# Side-chain replacements in a minibinder against a Deinococcus Gp138 N-terminal domain protein

The binder covers a largely hydrophobic surface on a phage protein Gp138 N-terminal domain-containing protein from Deinococcus. This surface runs from the target's N-terminal helical region across neighbouring strands to a loop near its C-terminus. The 63-residue minibinder meets it mainly through helices 2 and 3.

Target sequence: MITTAQLQSLTRPQLKRVFEALGNDLLIVRPTTTVNADGFDSPGVEVSAIVRGLLLPISTDRRVKLAATGGQLAIPAFEALLPHDAPVTEPGFVIRLAGVNYYPTADAIDEGSQGVLLVVPLAAPGNRG

Starting binder sequence: DRLDEAIEKLRRAAERVPEPVRRVFDRLADAIELVGEVLDEPLDDPVREAAEILYEVSRQALR

Predicted structure:
Amino acid sequence: MITTAQLQSLTRPQLKRVFEALGNDLLIVRPTTTVNADGFDSPGVEVSAIVRGLLLPISTDRRVKLAATGGQLAIPAFEALLPHDAPVTEPGFVIRLAGVNYYPTADAIDEGSQGVLLVVPLAAPGNRG
Amino acid sequence: DRLDEAIEKLRRAAERVPEPVRRVFDRLADAIELVGEVLDEPLDDPVREAAEILYEVSRQALR
């Protein structure tokens, strides 16, 4: 019988191979504040990490399931599939791909609670970008 | 399609593992299937290797 730790160690590299082969470099963007020349806080953003993962639209069936479970700020239209060590466990980030910002609709989900795959549900990109 | 073999291996692996792990394997297979519909020439060798390894892992989980 394989332990949870053994399953994690055997599965994590294979997800990484898939992300490397099929995924994109996703920018994890978080707000920052700098003091400008006027002495006021100047809001901005900085890339806190670059993560190789998959950013994909979600099926209608999955959107219904996510809406039914609660905890969503908005109905998600996309998901990011990320490696277990992606720095997305703290909220307050945006995922950027090809200049497009995708806003999380809920906290990242550890799929199956297995410590191998993180899933971030994302809203559809807005008109105002 | 080159990704079809990897998807099939992952689906078979998912059938052999307990429910929480099955969700991970199925989510991955779903993602590969969707990406394969968009990409003209995906890099299929590393994906196939990953699927084969996960299939072997699934066989060990069922013993």
């Amino acid at each position: 019988m394989i332990t949870t730790a053994q399953l994690q160690s055997l599965t994590r590299p294979q997800l990484k191979r898939v992300f490397e082969a099929l995924g994109n470099d996703l920018l994890i963007v978080r707000p920052t504040t700098t003091v400008n020349a006027d002495g006021f806080d100047s809001p901005g953003v900085e890339v806190s990490a670059i993560v190789r993962g998959l950013l994909l639209p979600i099926s209608t069936d999955r959107r219904v399931k996510l809406a039914a479970t609660g905890g969503q700020l908005a109905i998600p239209a996309f998901e990011a599939l990320l490696p277990h060590d992606a720095p997305v466990t703290e909220p307050g980030f945006v995922i950027r791909l090809a200049g497009v910002n995708y806003y999380p609709t809920a906290d990242a989900i550890d799929e199956g609670s297995q410590g191998v795959l993180l899933v971030v549900p994302l809203a559809a990109p807005g008109n105002r970008g | 399609d080159r990704l079809d073999e990897a998807i099939e291996k992952l689906r078979r692996a998912a059938e052999r593992v307990p429910e929480p792990v099955r969700r991970v394997f199925d989510r991955l297979a779903d993602a590969i299937e969707l990406v394969g519909e968009v990409l003209d020439e995906p890099l299929d060798d590393p994906v196939r290797e990953a699927a084969e390894i996960l299939y072997e892992v699934s066989r060990q989980a069922l013993r």

All structures and binding outcomes here are computed rather than measured. Each step makes one or more replacements in the baseline, the best design up to that point, and is compared with it.

## 1. P20G, V24I and R27H

Together, P20G, V24I and R27H, all in helix 2, are expected to strengthen the complex. Binder Arg27 forms a salt bridge with target Glu79 but lies near the like-charged Arg62. His27 instead hydrogen-bonds to target Arg62, Glu79 and Glu111, plausibly relieving the repulsion. Binder Ile24 keeps valine's contacts with target Glu111, Gln114, Val116 and Leu117, while Gly20 only grazes the loop that proline rested on. No replacement can be credited alone, and all three enter the baseline.

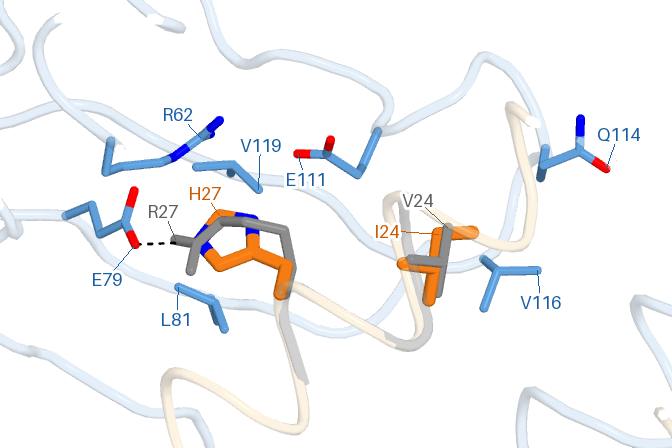
R27H and V24I near target Arg62, Glu79, Glu111 and Gln114, with old side chains gray, new ones orange and target residues blue. Each close-up shows one of several predicted models, with close polar atoms joined by dashes; the text counts only contacts that most of the models share.

## 2. V57T

For V57T, the model expects binding to fall. Both side chains at this helix 3 position touch target Leu10. Threonine exchanges a methyl for a hydroxyl, probably a poorer partner for leucine. Val57 stays.

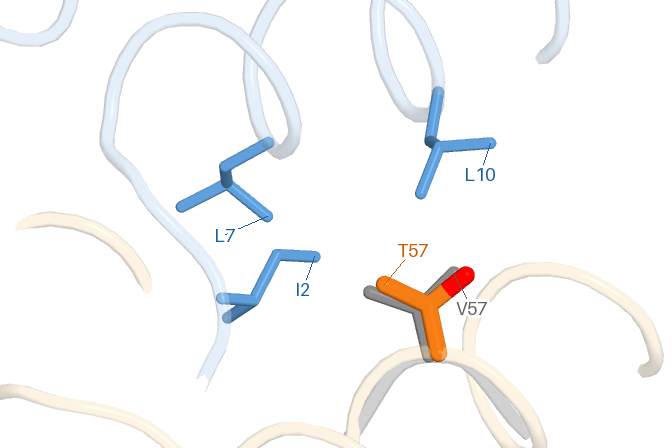
V57T with target Ile2, Leu7 and Leu10.

## 3. L54D

According to the prediction, L54D makes the binder far worse at holding the target. Binder Leu54, in helix 3, lies against target Thr11 and Gln14, whereas the variant cannot be placed reliably. Burying a charge where leucine sat is likely costly, and the replacement is dropped.

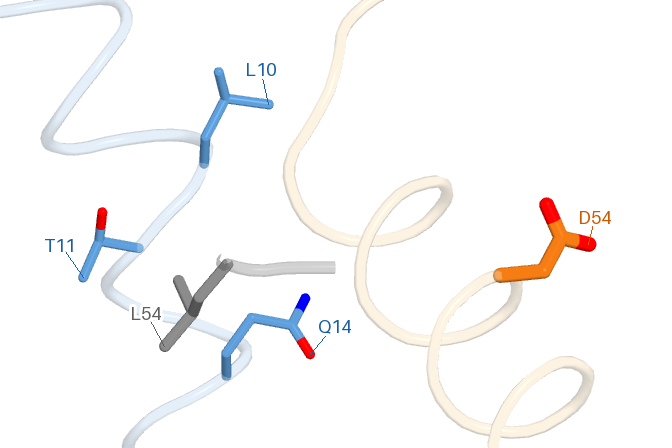
L54D laid onto the earlier design's pose, beside target Leu10, Thr11 and Gln14.

## 4. V21W, A31M and L54S

Combining V21W, A31M and L54S is expected to weaken the complex greatly, and no dependable arrangement emerges. In the baseline, binder Val21 contacts target Leu7 and Gln114, and binder Ala31 brushes the target's strands. Crowding at these helix 2 sites, or loss of binder Leu54's packing, could be responsible. None is kept.

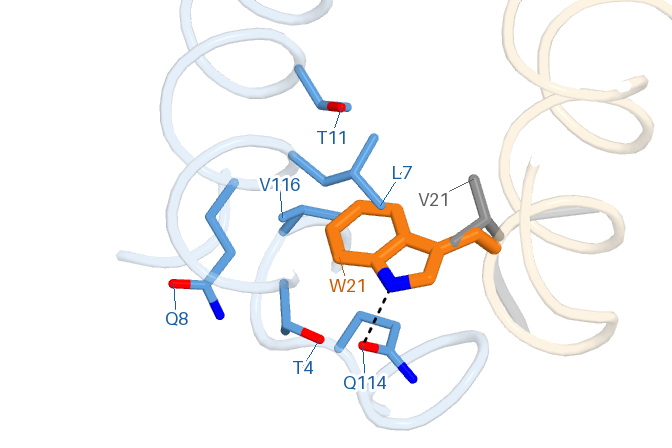
V21W with target Leu7, Thr11, Gln114 and Val116.

## 5. V47L

For V47L, in helix 3, predicted binding falls sharply. The contact with target Leu22 persists, but binder Leu28 loses target Val18, and binder Ile32 loses both Val18 and Leu22. The longer side chain appears to displace its neighbours, at a cost that new contacts with target Glu79 and Leu117 do not repay. Val47 stays.

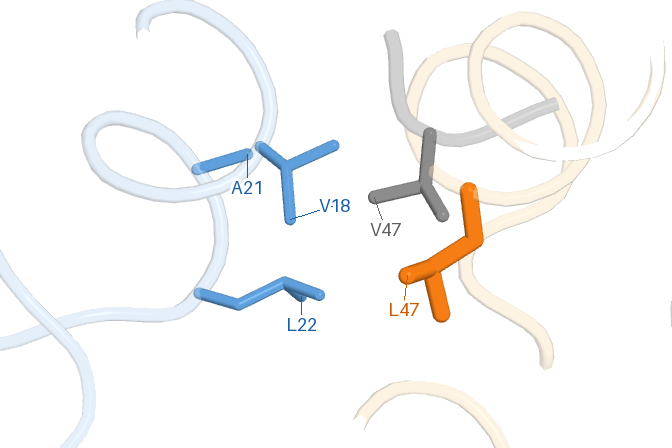
V47L with target Val18, Ala21 and Leu22.

## 6. A50N

According to the prediction, A50N greatly loosens the binder's hold. Binder Ala50, in helix 3, sits against target Gln14 and Arg17. The variant's position on the target is uncertain, possibly because asparagine is too large for this spot. The baseline stands.

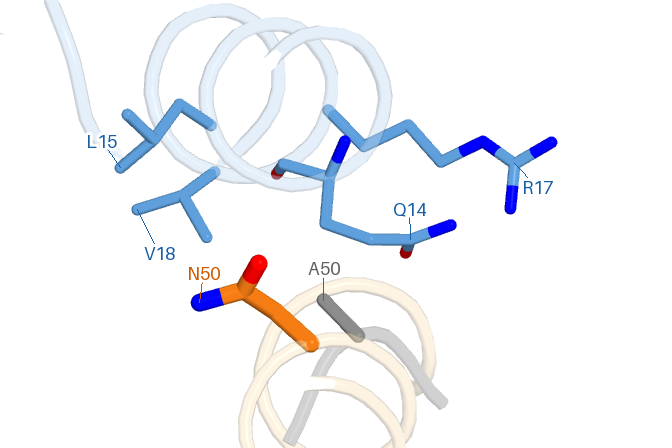
A50N with target Gln14, Leu15, Arg17 and Val18.

## 7. A50Q

A50Q is expected to weaken the complex severely. Glutamine's longer, more flexible side chain also yields no trustworthy placement, which suggests little room beside target Gln14 and Arg17. Ala50 is retained.

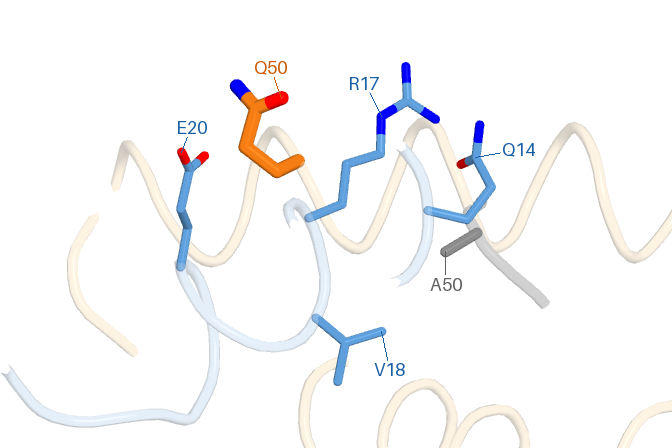
A50Q laid onto the earlier design's pose, beside target Gln14, Arg17 and Val18.

## 8. A31V

For A31V, the model expects binding to drop steeply and finds no convincing complex. Binder Ala31 makes only glancing contact with target Leu54, Leu56 and Leu81. That might suggest a cavity to fill, but a branched side chain apparently does not fit, and valine also favors helices less. Ala31 stays.

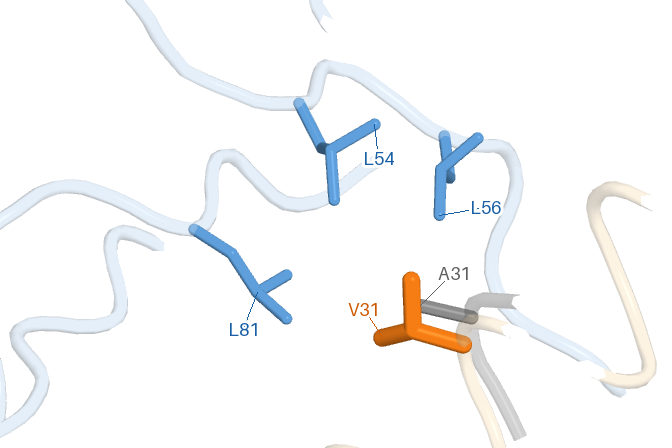
A31V with target Leu54, Leu56 and Leu81.

## 9. I32V

According to the prediction, I32V leaves the binder about as good at holding the target. The shorter helix 2 side chain gives up target Val18 but still reaches Leu22, which seems sufficient. Without a gain, the baseline keeps Ile32.

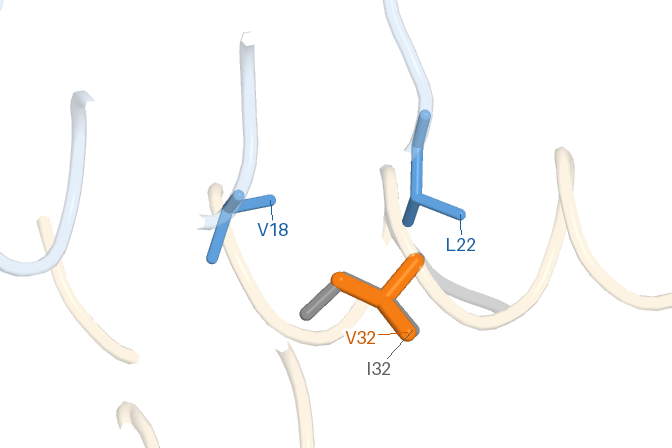
I32V with target Val18 and Leu22.

## 10. V21T, Y55R and V57T

Together, V21T, Y55R and V57T are expected to weaken the complex greatly, leaving its geometry unresolved. The threonines add hydroxyls where binder valines meet target Leu7 and Leu10, while binder Tyr55 has no consistent target contact. V57T alone is milder in step 2, so the other replacements probably contribute. All are discarded.

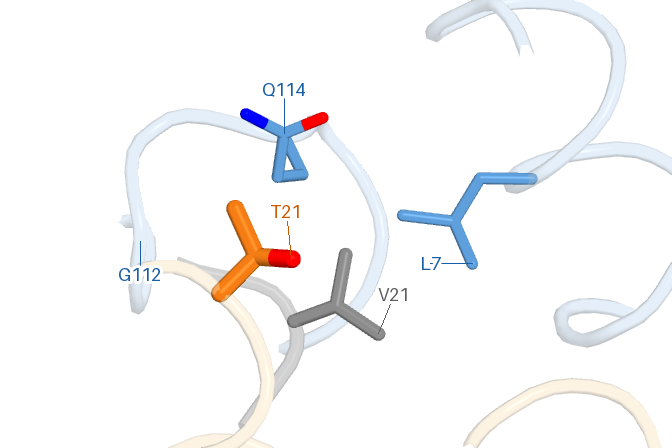
V21T with target Leu7, Gly112 and Gln114.

## 11. H27V

For H27V, the model expects binding to fall substantially. Valine touches target Leu81 and Leu117 but cannot reproduce histidine's hydrogen bonds to Arg62, Glu79 and Glu111. Binder Arg23 also ends up near the like-charged target Arg62. This site appears to need a polar partner, and His27 stays.

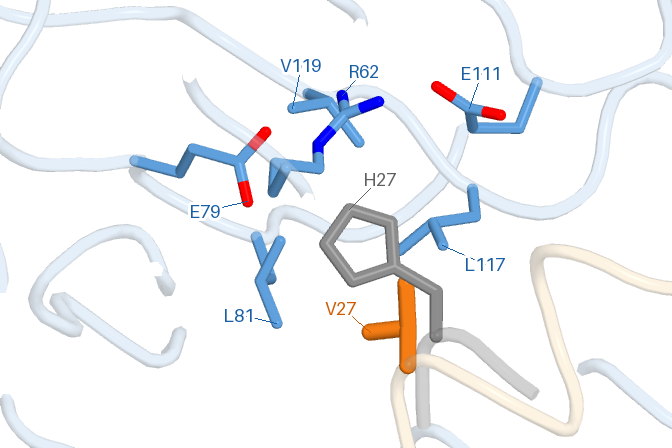
H27V with target Arg62, Glu79, Leu81, Glu111 and Leu117.

## 12. V47F

According to the prediction, V47F makes the binder much worse at holding the target. The ring still meets target Leu22, but binder Leu28 and Ile32 lose target Val18, and binder Ala50 shifts from target Gln14 to Val18. As with leucine, extra bulk seems to disturb the surrounding fit. Val47 remains.

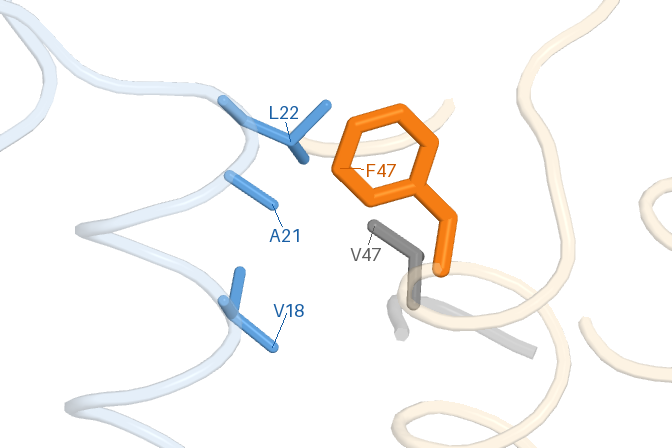
V47F with target Val18, Ala21 and Leu22.

## 13. V35A

V35A is expected to leave the complex's strength roughly unchanged. This helix 2 position loses target Leu56 and retains Leu22. Binder Leu39 now also reaches target Leu22, perhaps compensating. The baseline keeps Val35.

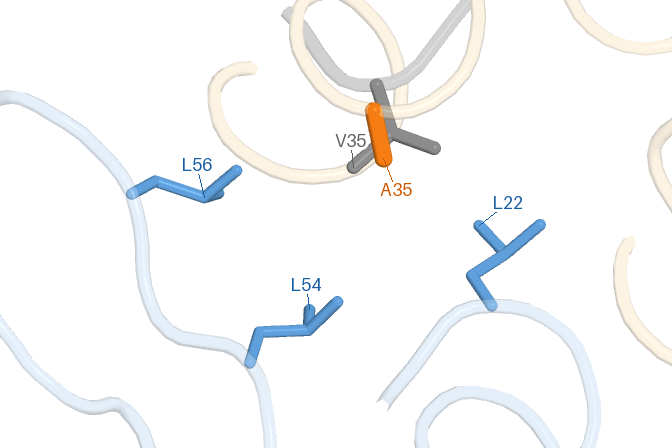
V35A with target Leu22, Leu54 and Leu56.

## 14. I53Q

For I53Q, in helix 3, the model expects binding to rise. Both side chains lie against target Gln14, so the contacts do not explain the gain. An amide may simply suit these polar surroundings better. Gln53 joins the baseline.

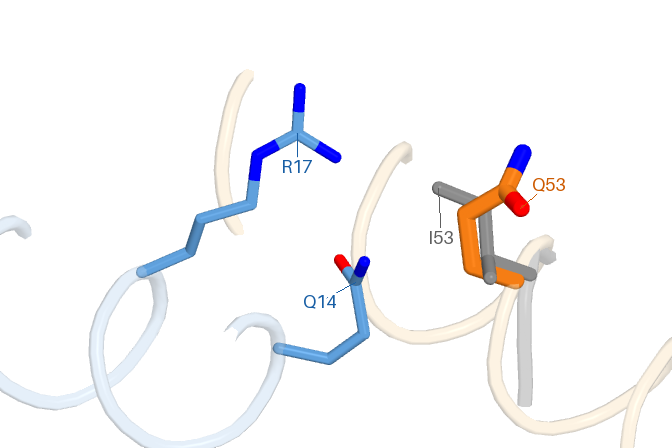
I53Q with target Gln14 and Arg17.

## 15. L34T

According to the prediction, L34T weakens the binder's hold. Binder Leu34, in helix 2, spans target Leu56 and Pro57, whereas threonine reaches only Leu56. The shorter, more polar side chain presumably covers this hydrophobic patch less well. Leu34 stays.

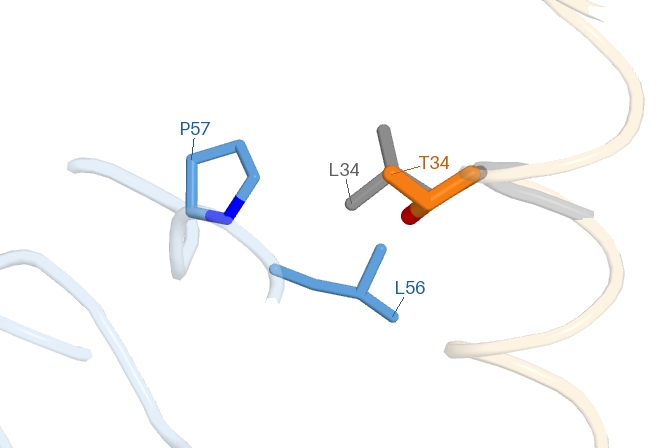
L34T with target Leu56 and Pro57.

## 16. A61K

A61K is expected to strengthen the complex. Binder Ala61, in the C-terminal tail, hardly reaches target Ile2. Lys61 lies against target Met1 and forms a backbone-to-backbone hydrogen bond with Ile2, although binder Val21 loses target Leu7. With no new salt bridge, the gain probably comes from securing the tail. Lys61 is carried forward.

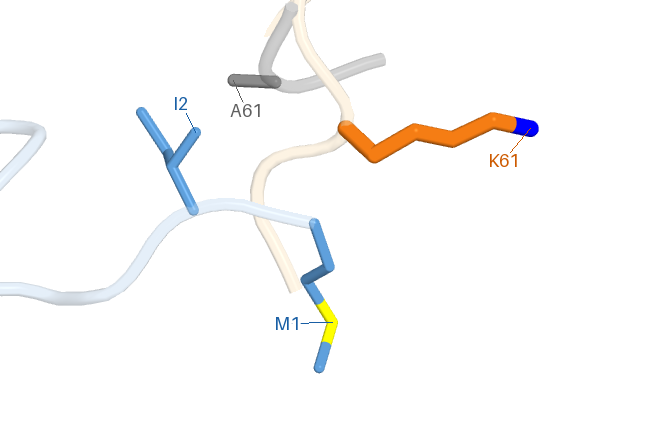
A61K with target Met1 and Ile2.

## 17. A50S

For A50S, the model expects binding to fall. Serine hydrogen-bonds to target Gln14, including its backbone, but gives up target Arg17, which binder Pro46 now touches. The new bonds apparently do not offset the cost of fitting a hydroxyl here. The penalty is milder than for the larger amides, consistent with tight space. Ala50 stays.

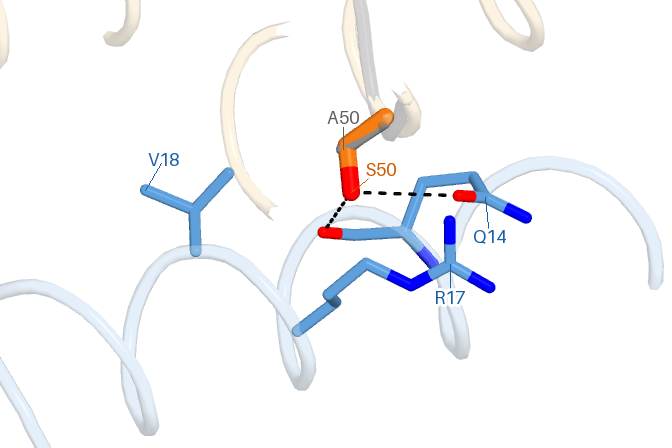
A50S with target Gln14, Arg17 and Val18.

## 18. V57T

According to the prediction, V57T also makes the updated baseline worse at holding the target. Valine now contacts target Leu10 and Thr11, and threonine keeps only Leu10. Binder Val21 regains target Leu7, while binder Leu43 loses target Ala21. A nonpolar side chain again seems preferable, and Val57 remains.

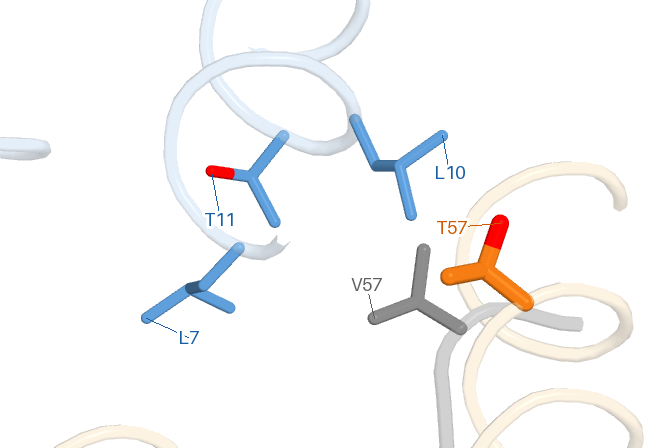
V57T with target Leu7, Leu10 and Thr11.

## The resulting design

The best design carries P20G, V24I, R27H, I53Q and A61K. It is predicted to bind far better than the starting design, and its interface is modelled with confidence.

Final binder sequence: DRLDEAIEKLRRAAERVPEGVRRIFDHLADAIELVGEVLDEPLDDPVREAAEQLYEVSRQKLR

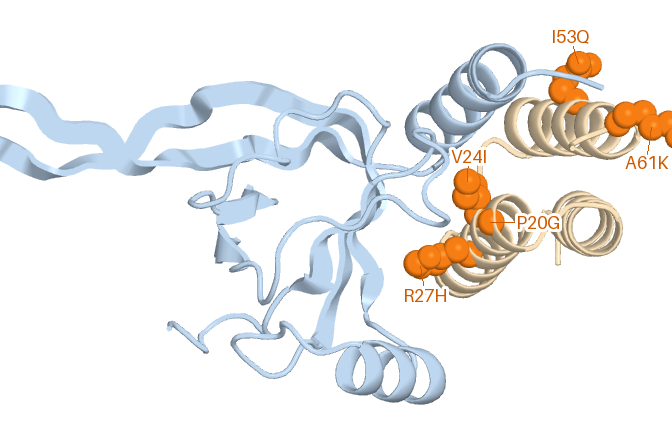
The whole final complex, with the target pale blue, the binder pale orange and side chains that differ from the start as orange spheres.

## What the predictions favor on this target

The predictions favor close-fitting hydrophobic side chains across most of the interface. Binder Val47 suits target Leu22, Leu34 covers target Leu56 and Pro57, and Leu54 and Val57 lie along target Leu10, Thr11 and Gln14. Binder Ile24 and Leu28 add further packing, though neither is varied alone. Positions 32 and 35 each tolerate a smaller nonpolar residue.

Polar side chains are favored at particular sites: histidine at binder position 27, among target Arg62, Glu79 and Glu111, and glutamine at 53, beside target Gln14. Lysine at 61 appears to help the tail engage the target's N-terminus.

The changes to avoid are enlarging binder Ala31, Val47 or Ala50, placing a negative charge at 54, putting threonine at 34 or 57, and trading the hydrogen bonding at 27 for a nonpolar side chain.